# Designing a nanobody against an E2/UBC family protein

The nanobody covers a patch of strands and neighboring loops on its target, an E2/UBC family protein from Alphaproteobacteria. This surface mixes aromatic and aliphatic side chains with polar groups and a glutamate. All structures and binding outcomes here are computed, and none has been checked by experiment.

Target sequence: MTIGSISLPSGWSRAATSIRFLVPTGYPFAAPECFWADNDLMLEGGRMPCNAGNNNIIPETAEPGLWFSWHVQAWNPNRDTLSSWMNTIADRLRRLQ

Starting nanobody: QVQLVETGGGLVQAGGSLRLSCAASGSTSSLFTMGWFRQAPGKEREFVATILRRSGSTYYADSVKGRFTISRDNGKNMVYLQMHSLKPEDTAIYYCAADEMFRLATADEYAYWGQGTQVTVSS

This is the structural model for those sequences.
């Protein structure tokens, strides 16, 4: 389980969120495909983001999180890293969807 | 509006092998996670294995690791559990489960369940 933090643009209920994700077996040839944000994160007006669900228990913990299904369309195992994955998560969260 | 149907259960001698199949039908494109649980008489439902449909990433209970293999065929909407080196302790009803979100070992979190198939391992 890897933990990070991301600043959020206007349109979210918070200015930042914690991020957690699993490194898949077979990384870097297997790409990450989901992540968890803070459980109470929502879009402005209390809307749930697309392809997400809250109260999802984060693996190896008892903590709930806001789970997102997200993947890189053209993952390149010779170039993409966990740092580039974090940038992709940030791109997802810049979308107010 | 997902239906799951398990097949392949039966009676097998200890040390034997068995392959379970789970056919999914309905709104299957929404499924993220599929897995297997089992329940022996007088026990709670126990996690066996989980597979993520997109990546094929797998997770196993310690008690079956190295003996059981979960796999999927998304084109046929199938998930399989290949069981080797079976022990009497593996005797249980085996259930296929599925969910639209990431799930692991917590049975109560899975939205969709099959009716189960009996596996009996004789000593």
């Amino acid at each position: 389980m890897t933990i990070g933090s991301i600043s959020l643009p206007s349109g979210w209920s918070r200015a930042a969120t914690s991020i957690r994700f699993l490194v898949p077996t077979g990384y870097p040839f297997a790409a990450p495909e989901c992540f968890w944000a803070d459980n109470d994160l929502m879009l402005e007006g209390g809307r749930m983001p697309c392809n997400a669900g809250n109260n999802n228990i984060i693996p190896e913990t008892a903590e709930p999180g806001l789970w997102f299904s997200w993947h890189v369309q053209a993952w390149n195992p010779n170039r993409d890293t966990l740092s580039s994955w974090m940038n992709t998560i940030a791109d997802r969260l810049r979308r107010l969807q | 509006q997902v239906q799951l149907v398990e097949t392949g259960g039966g009676l097998v001698q200890a040390g034997g092998s068995l392959r379970l199949s789970c056919a999914a039908s309905g709104s299957t494109s929404s499924l993220f996670t599929m897995g297997w649980f089992r329940q022996a008489p007088g026990k709670e439902r126990e996690f066996v294995a989980t597979i993520l449909r997109r990546s094929g990433s797998t997770y196993y209970a310690d008690s079956v690791k190295g003996r059981f293999t979960i796999s999927r065929d998304n084109g046929k909407n199938m998930v399989y559990l290949q069981m080797h080196s079976l022990k009497p302790e593996d005797t249980a009803i085996y259930y296929c489960a599925a969910d639209e979100m990431f799930r692991l070992a917590t049975a109560d979190e899975y939205a969709y369940w099959g009716q189960g198939t009996q596996v009996t391992v004789s000593s």

Numbering is sequential along each chain and follows no antibody scheme. Every change is made in the binder, on the current lead (the best design so far). Binder position 32 lies in loop CDR1, positions 52–59 in CDR2 and positions 101–103 in CDR3.

## Round 1: arginine 54 to tyrosine, tyrosine 59 to phenylalanine

Binder Arg54 rests against target His71, while binder Tyr59 grazes target Leu22. How is the variant expected to bind relative to the starting design?

Result: Likely much better, and it becomes the current lead. Tyr54 keeps the His71 contact and adds packing and a backbone hydrogen bond with target Glu33. Phe59 still only grazes Leu22, so the ring at 54 is the likelier contributor, though neither change is tested alone.

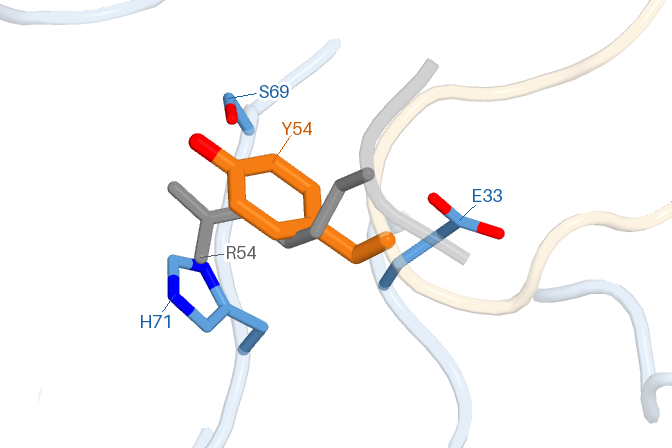
Arginine 54 to tyrosine, with the old side chain gray, the new one orange, and target Glu33, Ser69 and His71 blue. The close-ups each come from a single predicted structure, whose polar contacts are dashed; the text goes by what most predictions agree on, which may be fewer bonds.

## Round 2: arginine 53 to serine, serine 55 to aspartate

Binder Arg53 brushes target Glu33. Binder Ser55 touches target Pro24 and hydrogen-bonds to Glu33 through both side chain and backbone. Does the binder become less sticky?

Result: Yes, it is predicted to be far less sticky, and the lead stays. No reliable pose emerges. Removing a positive charge and adding a negative one near Glu33 may cause repulsion.

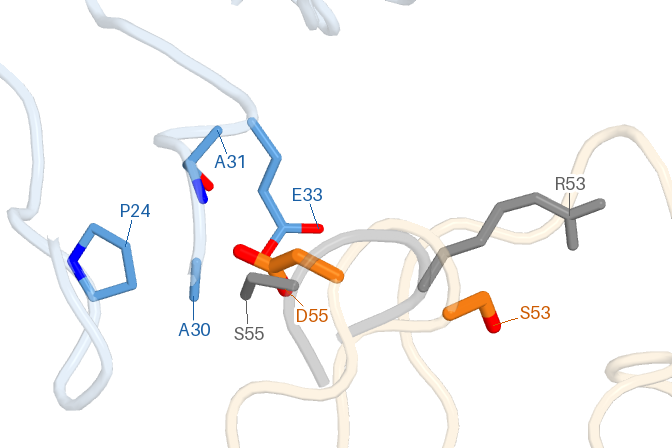
Both changes overlaid on the earlier pose, near target Pro24, Ala31 and Glu33.

## Round 3: phenylalanine 32 to proline, tyrosine 54 to phenylalanine

Binder Phe32 lies against target Glu33, Cys34 and Trp67. Binder Tyr54 contacts target Glu33 and His71. Does this variant improve binding?

Result: No, a large regression is predicted, so it is dropped. Its placement on the target is uncertain. Proline removes an aromatic face and restricts the backbone, making it the likelier culprit.

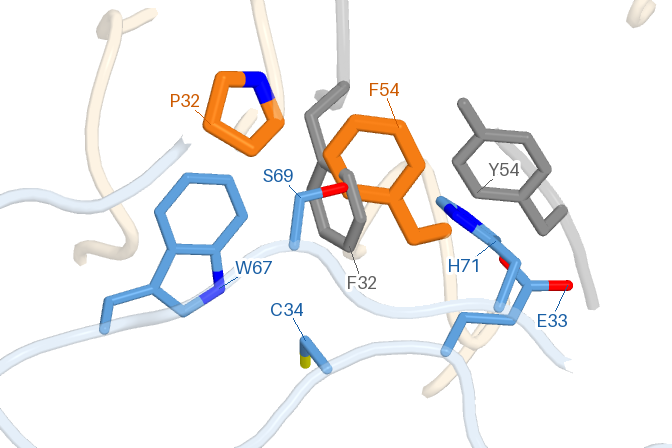
The changes at 32 and 54 beside target Glu33, Trp67 and His71.

## Round 4: tyrosine 54 to histidine

Binder Tyr54 packs against target Glu33 and His71, with a backbone hydrogen bond to Glu33. Does histidine improve recognition?

Result: No, predicted recognition worsens, and tyrosine stays. His54 makes the same contacts, so they do not explain the loss. A smaller, more polar ring may pack less favorably.

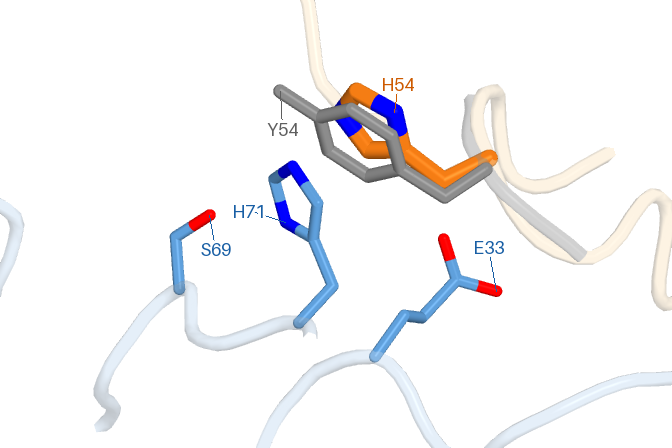
Tyrosine 54 to histidine beside target Glu33 and His71.

## Round 5: tyrosine 54 to glutamine, phenylalanine 102 to tyrosine

Binder Tyr54 spans target Glu33 and His71. Binder Phe102 nestles among target Leu22, Trp36, Pro59 and Trp67, and its backbone hydrogen-bonds to target Asn56. What binding is expected relative to the current lead?

Result: Likely much weaker, so neither change is kept. Gln54 touches and hydrogen-bonds to His71 but loses Glu33. Tyr102 retains its neighbors, although its hydroxyl may be unwelcome in such a hydrophobic pocket.

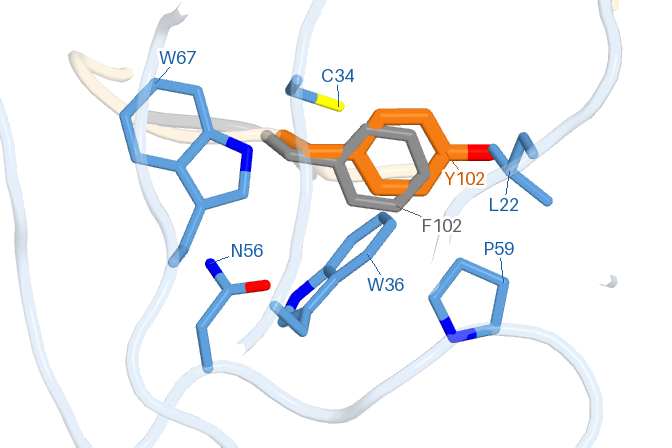
Phenylalanine 102 to tyrosine among target Leu22, Trp36, Pro59 and Trp67.

## Round 6: tyrosine 54 to serine, phenylalanine 102 to leucine

Binder Tyr54 leans on target Glu33 and His71, and binder Phe102 occupies the pocket lined by target Trp36 and Trp67. Does the binder lose stickiness?

Result: Yes, a large loss is predicted, and the lead stands. The complex cannot be modelled with confidence. Giving up both rings probably removes too much packing surface.

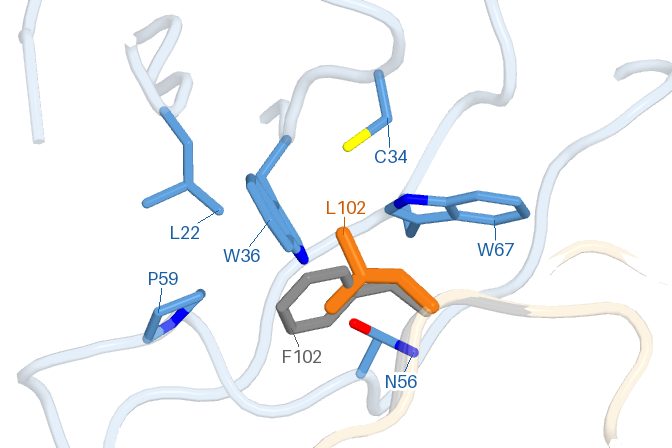
Phenylalanine 102 to leucine overlaid on the earlier pose, near target Trp36 and Trp67.

## Round 7: tyrosine 54 to phenylalanine, phenylalanine 102 to tyrosine

Binder Tyr54 touches target Glu33 and His71, while binder Phe102 sits in the target's tryptophan-lined pocket. Is this exchange of rings an improvement?

Result: No, it is a predicted regression and is discarded. Both positions keep their contacts, leaving the cause unclear. The loss is milder than in round 5, which differs only at 54, suggesting that phenylalanine suits that position better than glutamine.

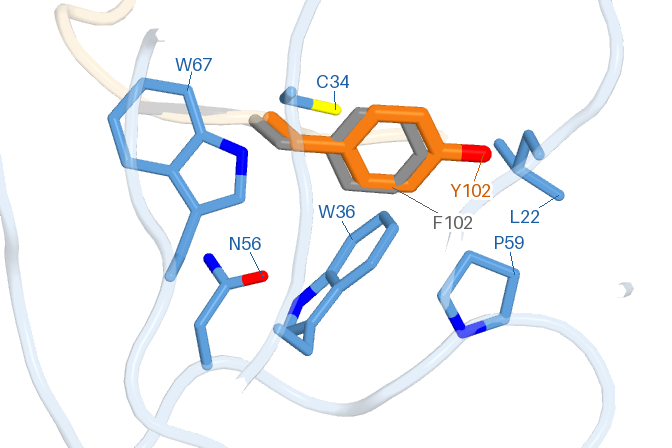
Phenylalanine 102 to tyrosine beside target Leu22, Trp36 and Trp67.

## Round 8: arginine 53 to methionine, serine 55 to phenylalanine

Binder Arg53 lightly touches target Glu33, to which binder Ser55 hydrogen-bonds. Do these changes improve recognition?

Result: No, predicted recognition worsens sharply, and the lead is unchanged. No dependable pose is found. Two hydrophobic side chains may be poor company for a carboxylate that needs polar partners.

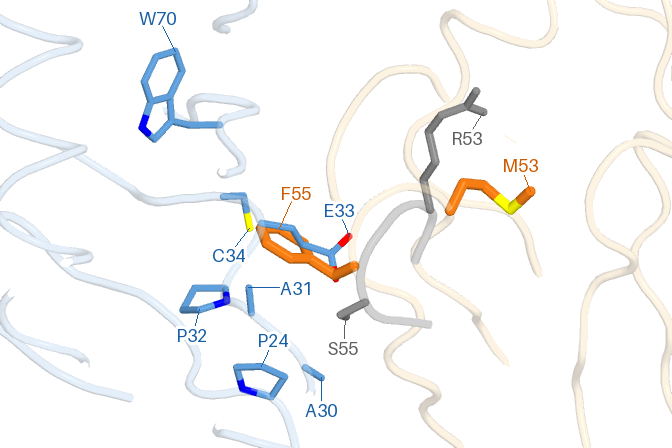
The changes at 53 and 55 overlaid on the earlier pose, near target Ala31, Pro32 and Glu33.

## Round 9: leucine 52 to isoleucine, serine 55 to glycine

Binder Leu52 packs against target Glu33, and binder Ser55 contacts target Pro24 and Glu33. How should binding compare with the current lead?

Result: Likely far worse, so both changes are dropped. Ile52 still meets Glu33, but Gly55 hardly reaches it. The pose shifts, and binder Met101 loses touch with target Asn56. Losing serine's hydrogen bonds may unsettle the loop.

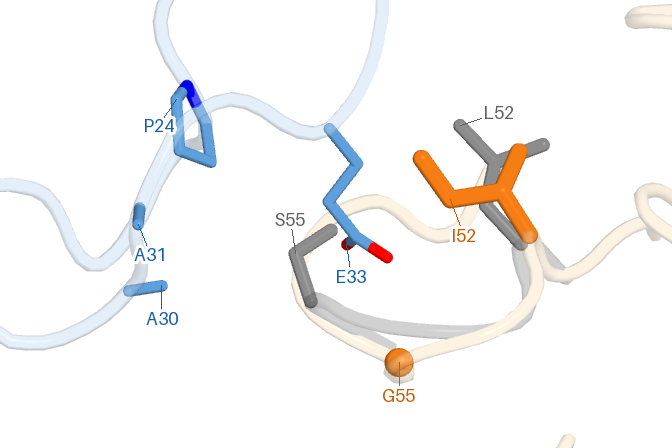
The changes at 52 and 55 beside target Pro24, Ala31 and Glu33.

## Round 10: phenylalanine 32 to tyrosine, serine 55 to arginine

Binder Phe32 contacts target Glu33, Cys34 and Trp67. Binder Ser55 touches target Pro24 and hydrogen-bonds to Glu33. Does the binder become less sticky?

Result: No, it is predicted to be stickier and becomes the current lead. Tyr32 hydrogen-bonds to the Glu33 backbone and packs against target Trp67 and Ser69. Arg55 lies along target Ala31, Glu33 and His71, keeping the backbone bond. Binder Gly56 and Ser57 gain hydrogen bonds to Glu33, although binder Met101 loses target Asn56. The richer network and added positive charge may both help, but credit cannot be divided between the changes.

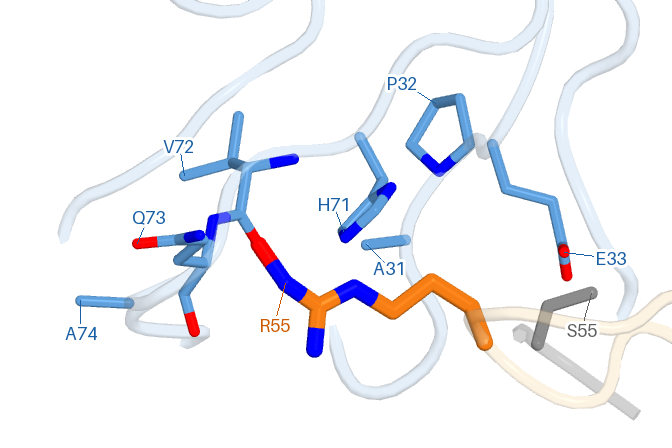
Serine 55 to arginine beside target Ala31, Glu33 and His71.

## Round 11: serine 57 to asparagine

Binder Ser57 hydrogen-bonds to target Glu33 through its side chain and backbone. Does asparagine improve binding?

Result: Yes, an improvement is predicted, making this the current lead. Asn57 keeps the backbone bond, hydrogen-bonds to the backbone of target Ala31, and packs against target Pro24 and Glu33. The longer amide apparently reaches surface that serine cannot.

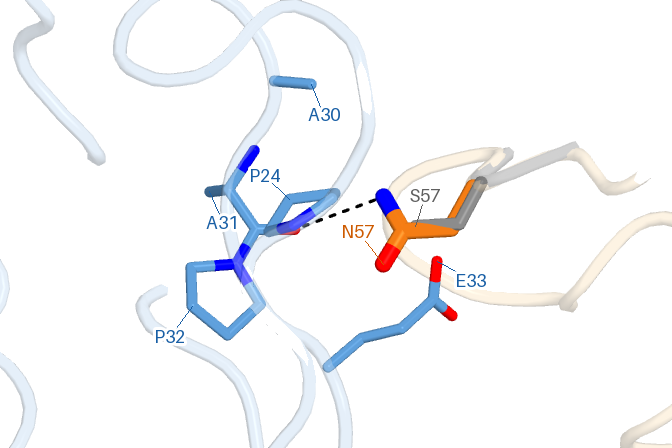
Serine 57 to asparagine beside target Pro24, Ala31 and Glu33.

## Round 12: tyrosine 54 to arginine

Binder Tyr54 now packs against target His71 and keeps its backbone bond to target Glu33. Does restoring arginine improve recognition?

Result: No, predicted recognition is far worse, and tyrosine stays. The variant has no trustworthy pose. A flexible chain may replace the ring poorly, and three consecutive arginines could repel one another.

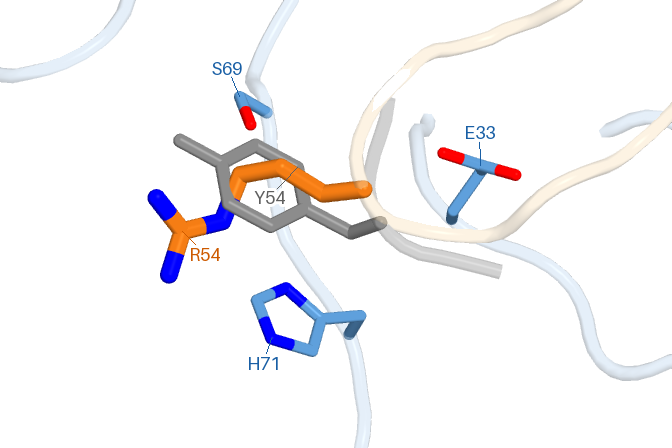
Tyrosine 54 to arginine overlaid on the earlier pose, near target Glu33 and His71.

## Round 13: arginine 55 to asparagine

Binder Arg55 stretches across target Ala31, Glu33 and His71. What is the expected effect on binding?

Result: Binding is likely impaired, so arginine remains. Asn55 keeps its hold on Glu33 and hydrogen-bonds to the backbones of target Ala31 and Pro32, while binder Tyr32 and Tyr54 gain packing against Glu33. These gains apparently do not repay the lost His71 contact and positive charge.

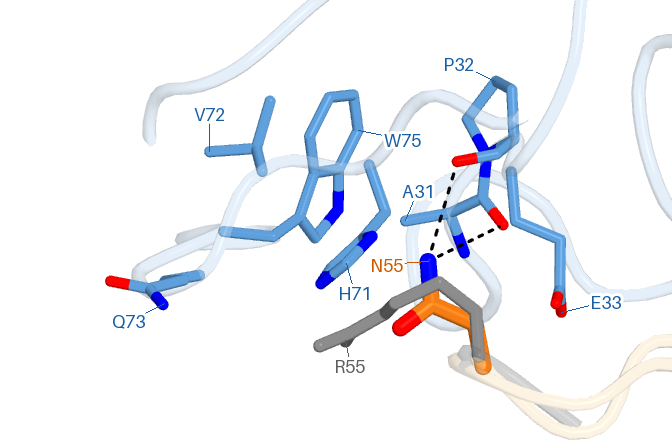
Arginine 55 to asparagine beside target Ala31, Pro32, Glu33 and His71.

## Round 14: phenylalanine 102 to tryptophan

Binder Phe102 contacts target Leu22, Trp36, Pro59 and Trp67. Does tryptophan make the binder less sticky?

Result: Yes, predicted stickiness falls, and the lead holds. Trp102 keeps those partners and adds target Cys34, while binder Tyr32 gains packing against target Glu33. The contacts do not account for the loss, but the larger ring may crowd the pocket.

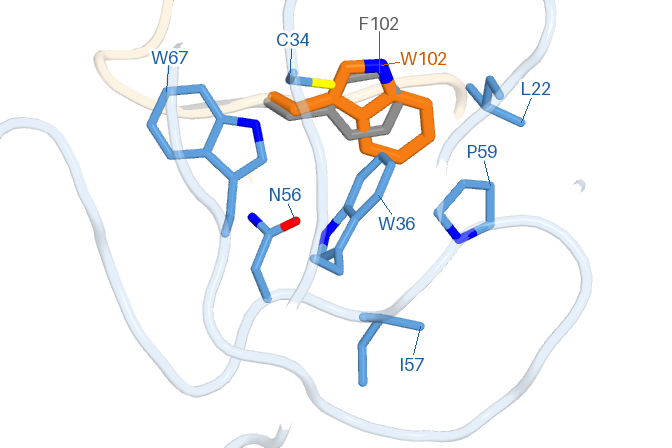
Phenylalanine 102 to tryptophan among target Leu22, Cys34, Trp36 and Trp67.

## Round 15: tyrosine 32 to arginine, phenylalanine 102 to methionine

Binder Tyr32 meets target Trp67, Ser69 and the Glu33 backbone. Binder Phe102 fills the pocket that Trp67 also lines. Does this pair improve binding?

Result: No, a large regression is predicted, and neither change is kept. The binding arrangement is uncertain. Two flexible chains probably cover Trp67 less well than two rigid rings.

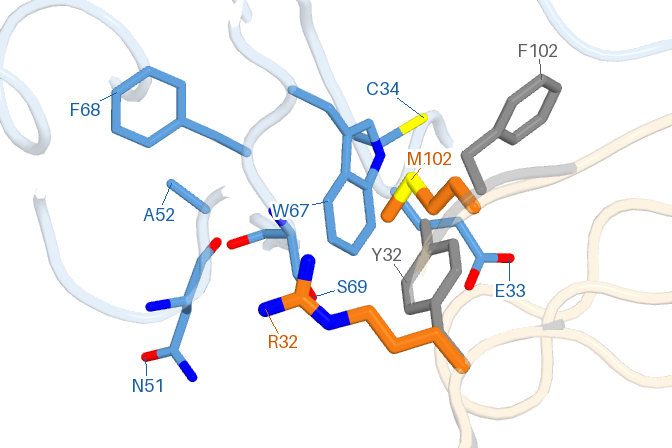
The changes at 32 and 102 overlaid on the earlier pose, near target Glu33, Trp67 and Ser69.

## Round 16: tyrosine 32 to lysine, arginine 103 to alanine

Binder Tyr32 rests on target Trp67 and Ser69, while binder Arg103 skims target Asn56. Is recognition improved?

Result: No, it is predicted to be much worse, and the lead stays. No convincing pose results. Since Arg103 makes so little contact, losing the ring at 32 is the likelier cause.

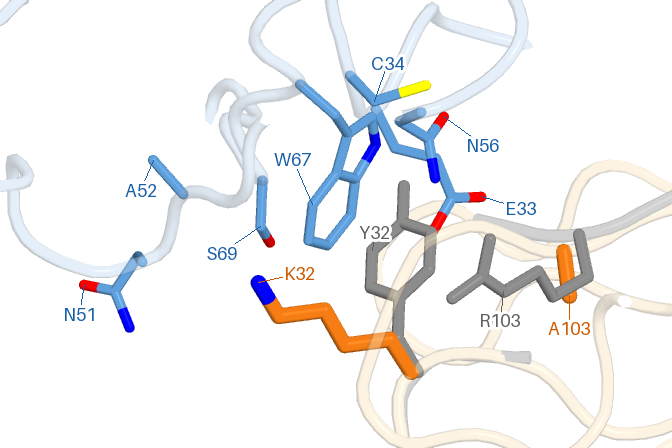
The changes at 32 and 103 overlaid on the earlier pose, near target Asn56, Trp67 and Ser69.

## Round 17: methionine 101 to valine

Binder Met101 packs against target Gly53 and Trp67. How is valine expected to compare?

Result: Binding is likely comparable, and the lead keeps methionine. Val101 loses Gly53 but retains Trp67, suggesting that the longer reach adds little.

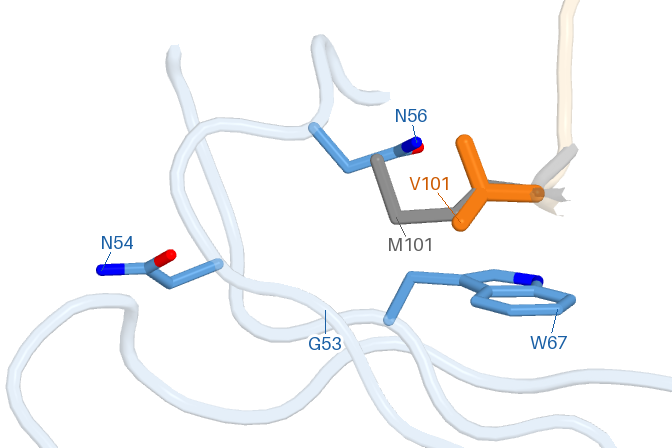
Methionine 101 to valine beside target Gly53 and Trp67.

## Round 18: phenylalanine 102 to leucine

Binder Phe102 touches target Leu22, Trp36, Pro59 and Trp67. Does leucine reduce stickiness?

Result: Yes, the variant is predicted to be less sticky and is dropped. Leu102 no longer reaches Leu22 but keeps the other contacts. It probably underfills the pocket.

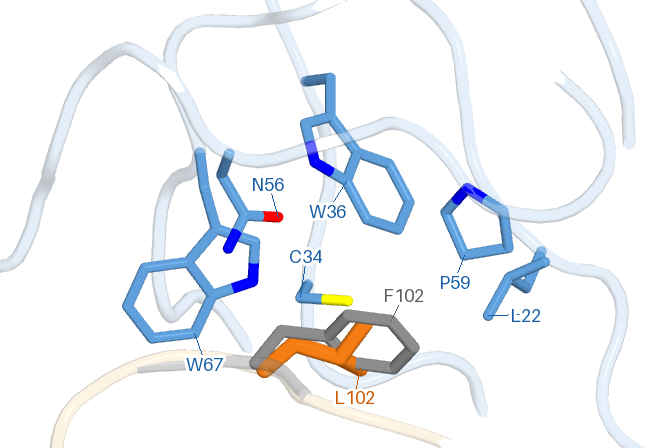
Phenylalanine 102 to leucine among target Leu22, Trp36, Pro59 and Trp67.

## Round 19: tyrosine 54 to phenylalanine

Binder Tyr54 lies against target His71, its backbone bonded to target Glu33. Does removing the hydroxyl improve binding?

Result: No, predicted binding is about the same, and tyrosine stays. Phe54 keeps both contacts, so the hydroxyl appears dispensable. This points to Pro32 and Tyr102 as the liabilities in rounds 3 and 7, although those rounds use an earlier lead.

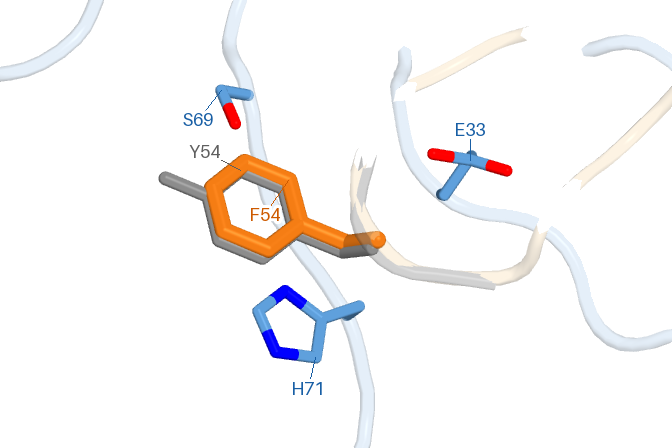
Tyrosine 54 to phenylalanine beside target Glu33 and His71.

## What this target wants from a binder

The best design comes from round 11 and carries Tyr32, Tyr54, Arg55, Asn57 and Phe59. Its interface is modelled with confidence, and it is predicted to bind far better than the starting nanobody.

Final sequence: QVQLVETGGGLVQAGGSLRLSCAASGSTSSLYTMGWFRQAPGKEREFVATILRYRGNTFYADSVKGRFTISRDNGKNMVYLQMHSLKPEDTAIYYCAADEMFRLATADEYAYWGQGTQVTVSS

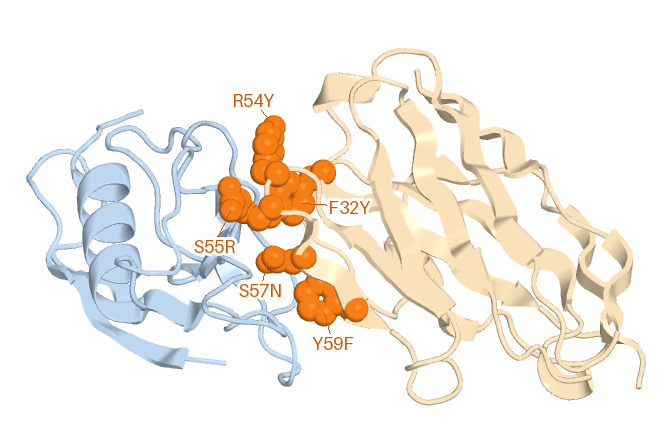
The final complex, with the target pale blue, the binder pale orange and side chains that differ from the start as orange spheres.

The predictions favor a CDR2 loop that wraps target Glu33 in backbone hydrogen bonds from binder positions 53–57. Within it, they favor tyrosine or phenylalanine at 54 against target His71, a long, positive arginine at 55, and asparagine at 57 reaching target Pro24 and Ala31.

Around target Trp67, they favor an aromatic binder residue at 32 and phenylalanine at 102, where both larger and smaller side chains fare worse. Binder position 101 accepts either methionine or valine.

They disfavor giving up the rings at 32, 54 or 102. Aspartate, phenylalanine and glycine at 55 also look best avoided, though each is tested only alongside another change.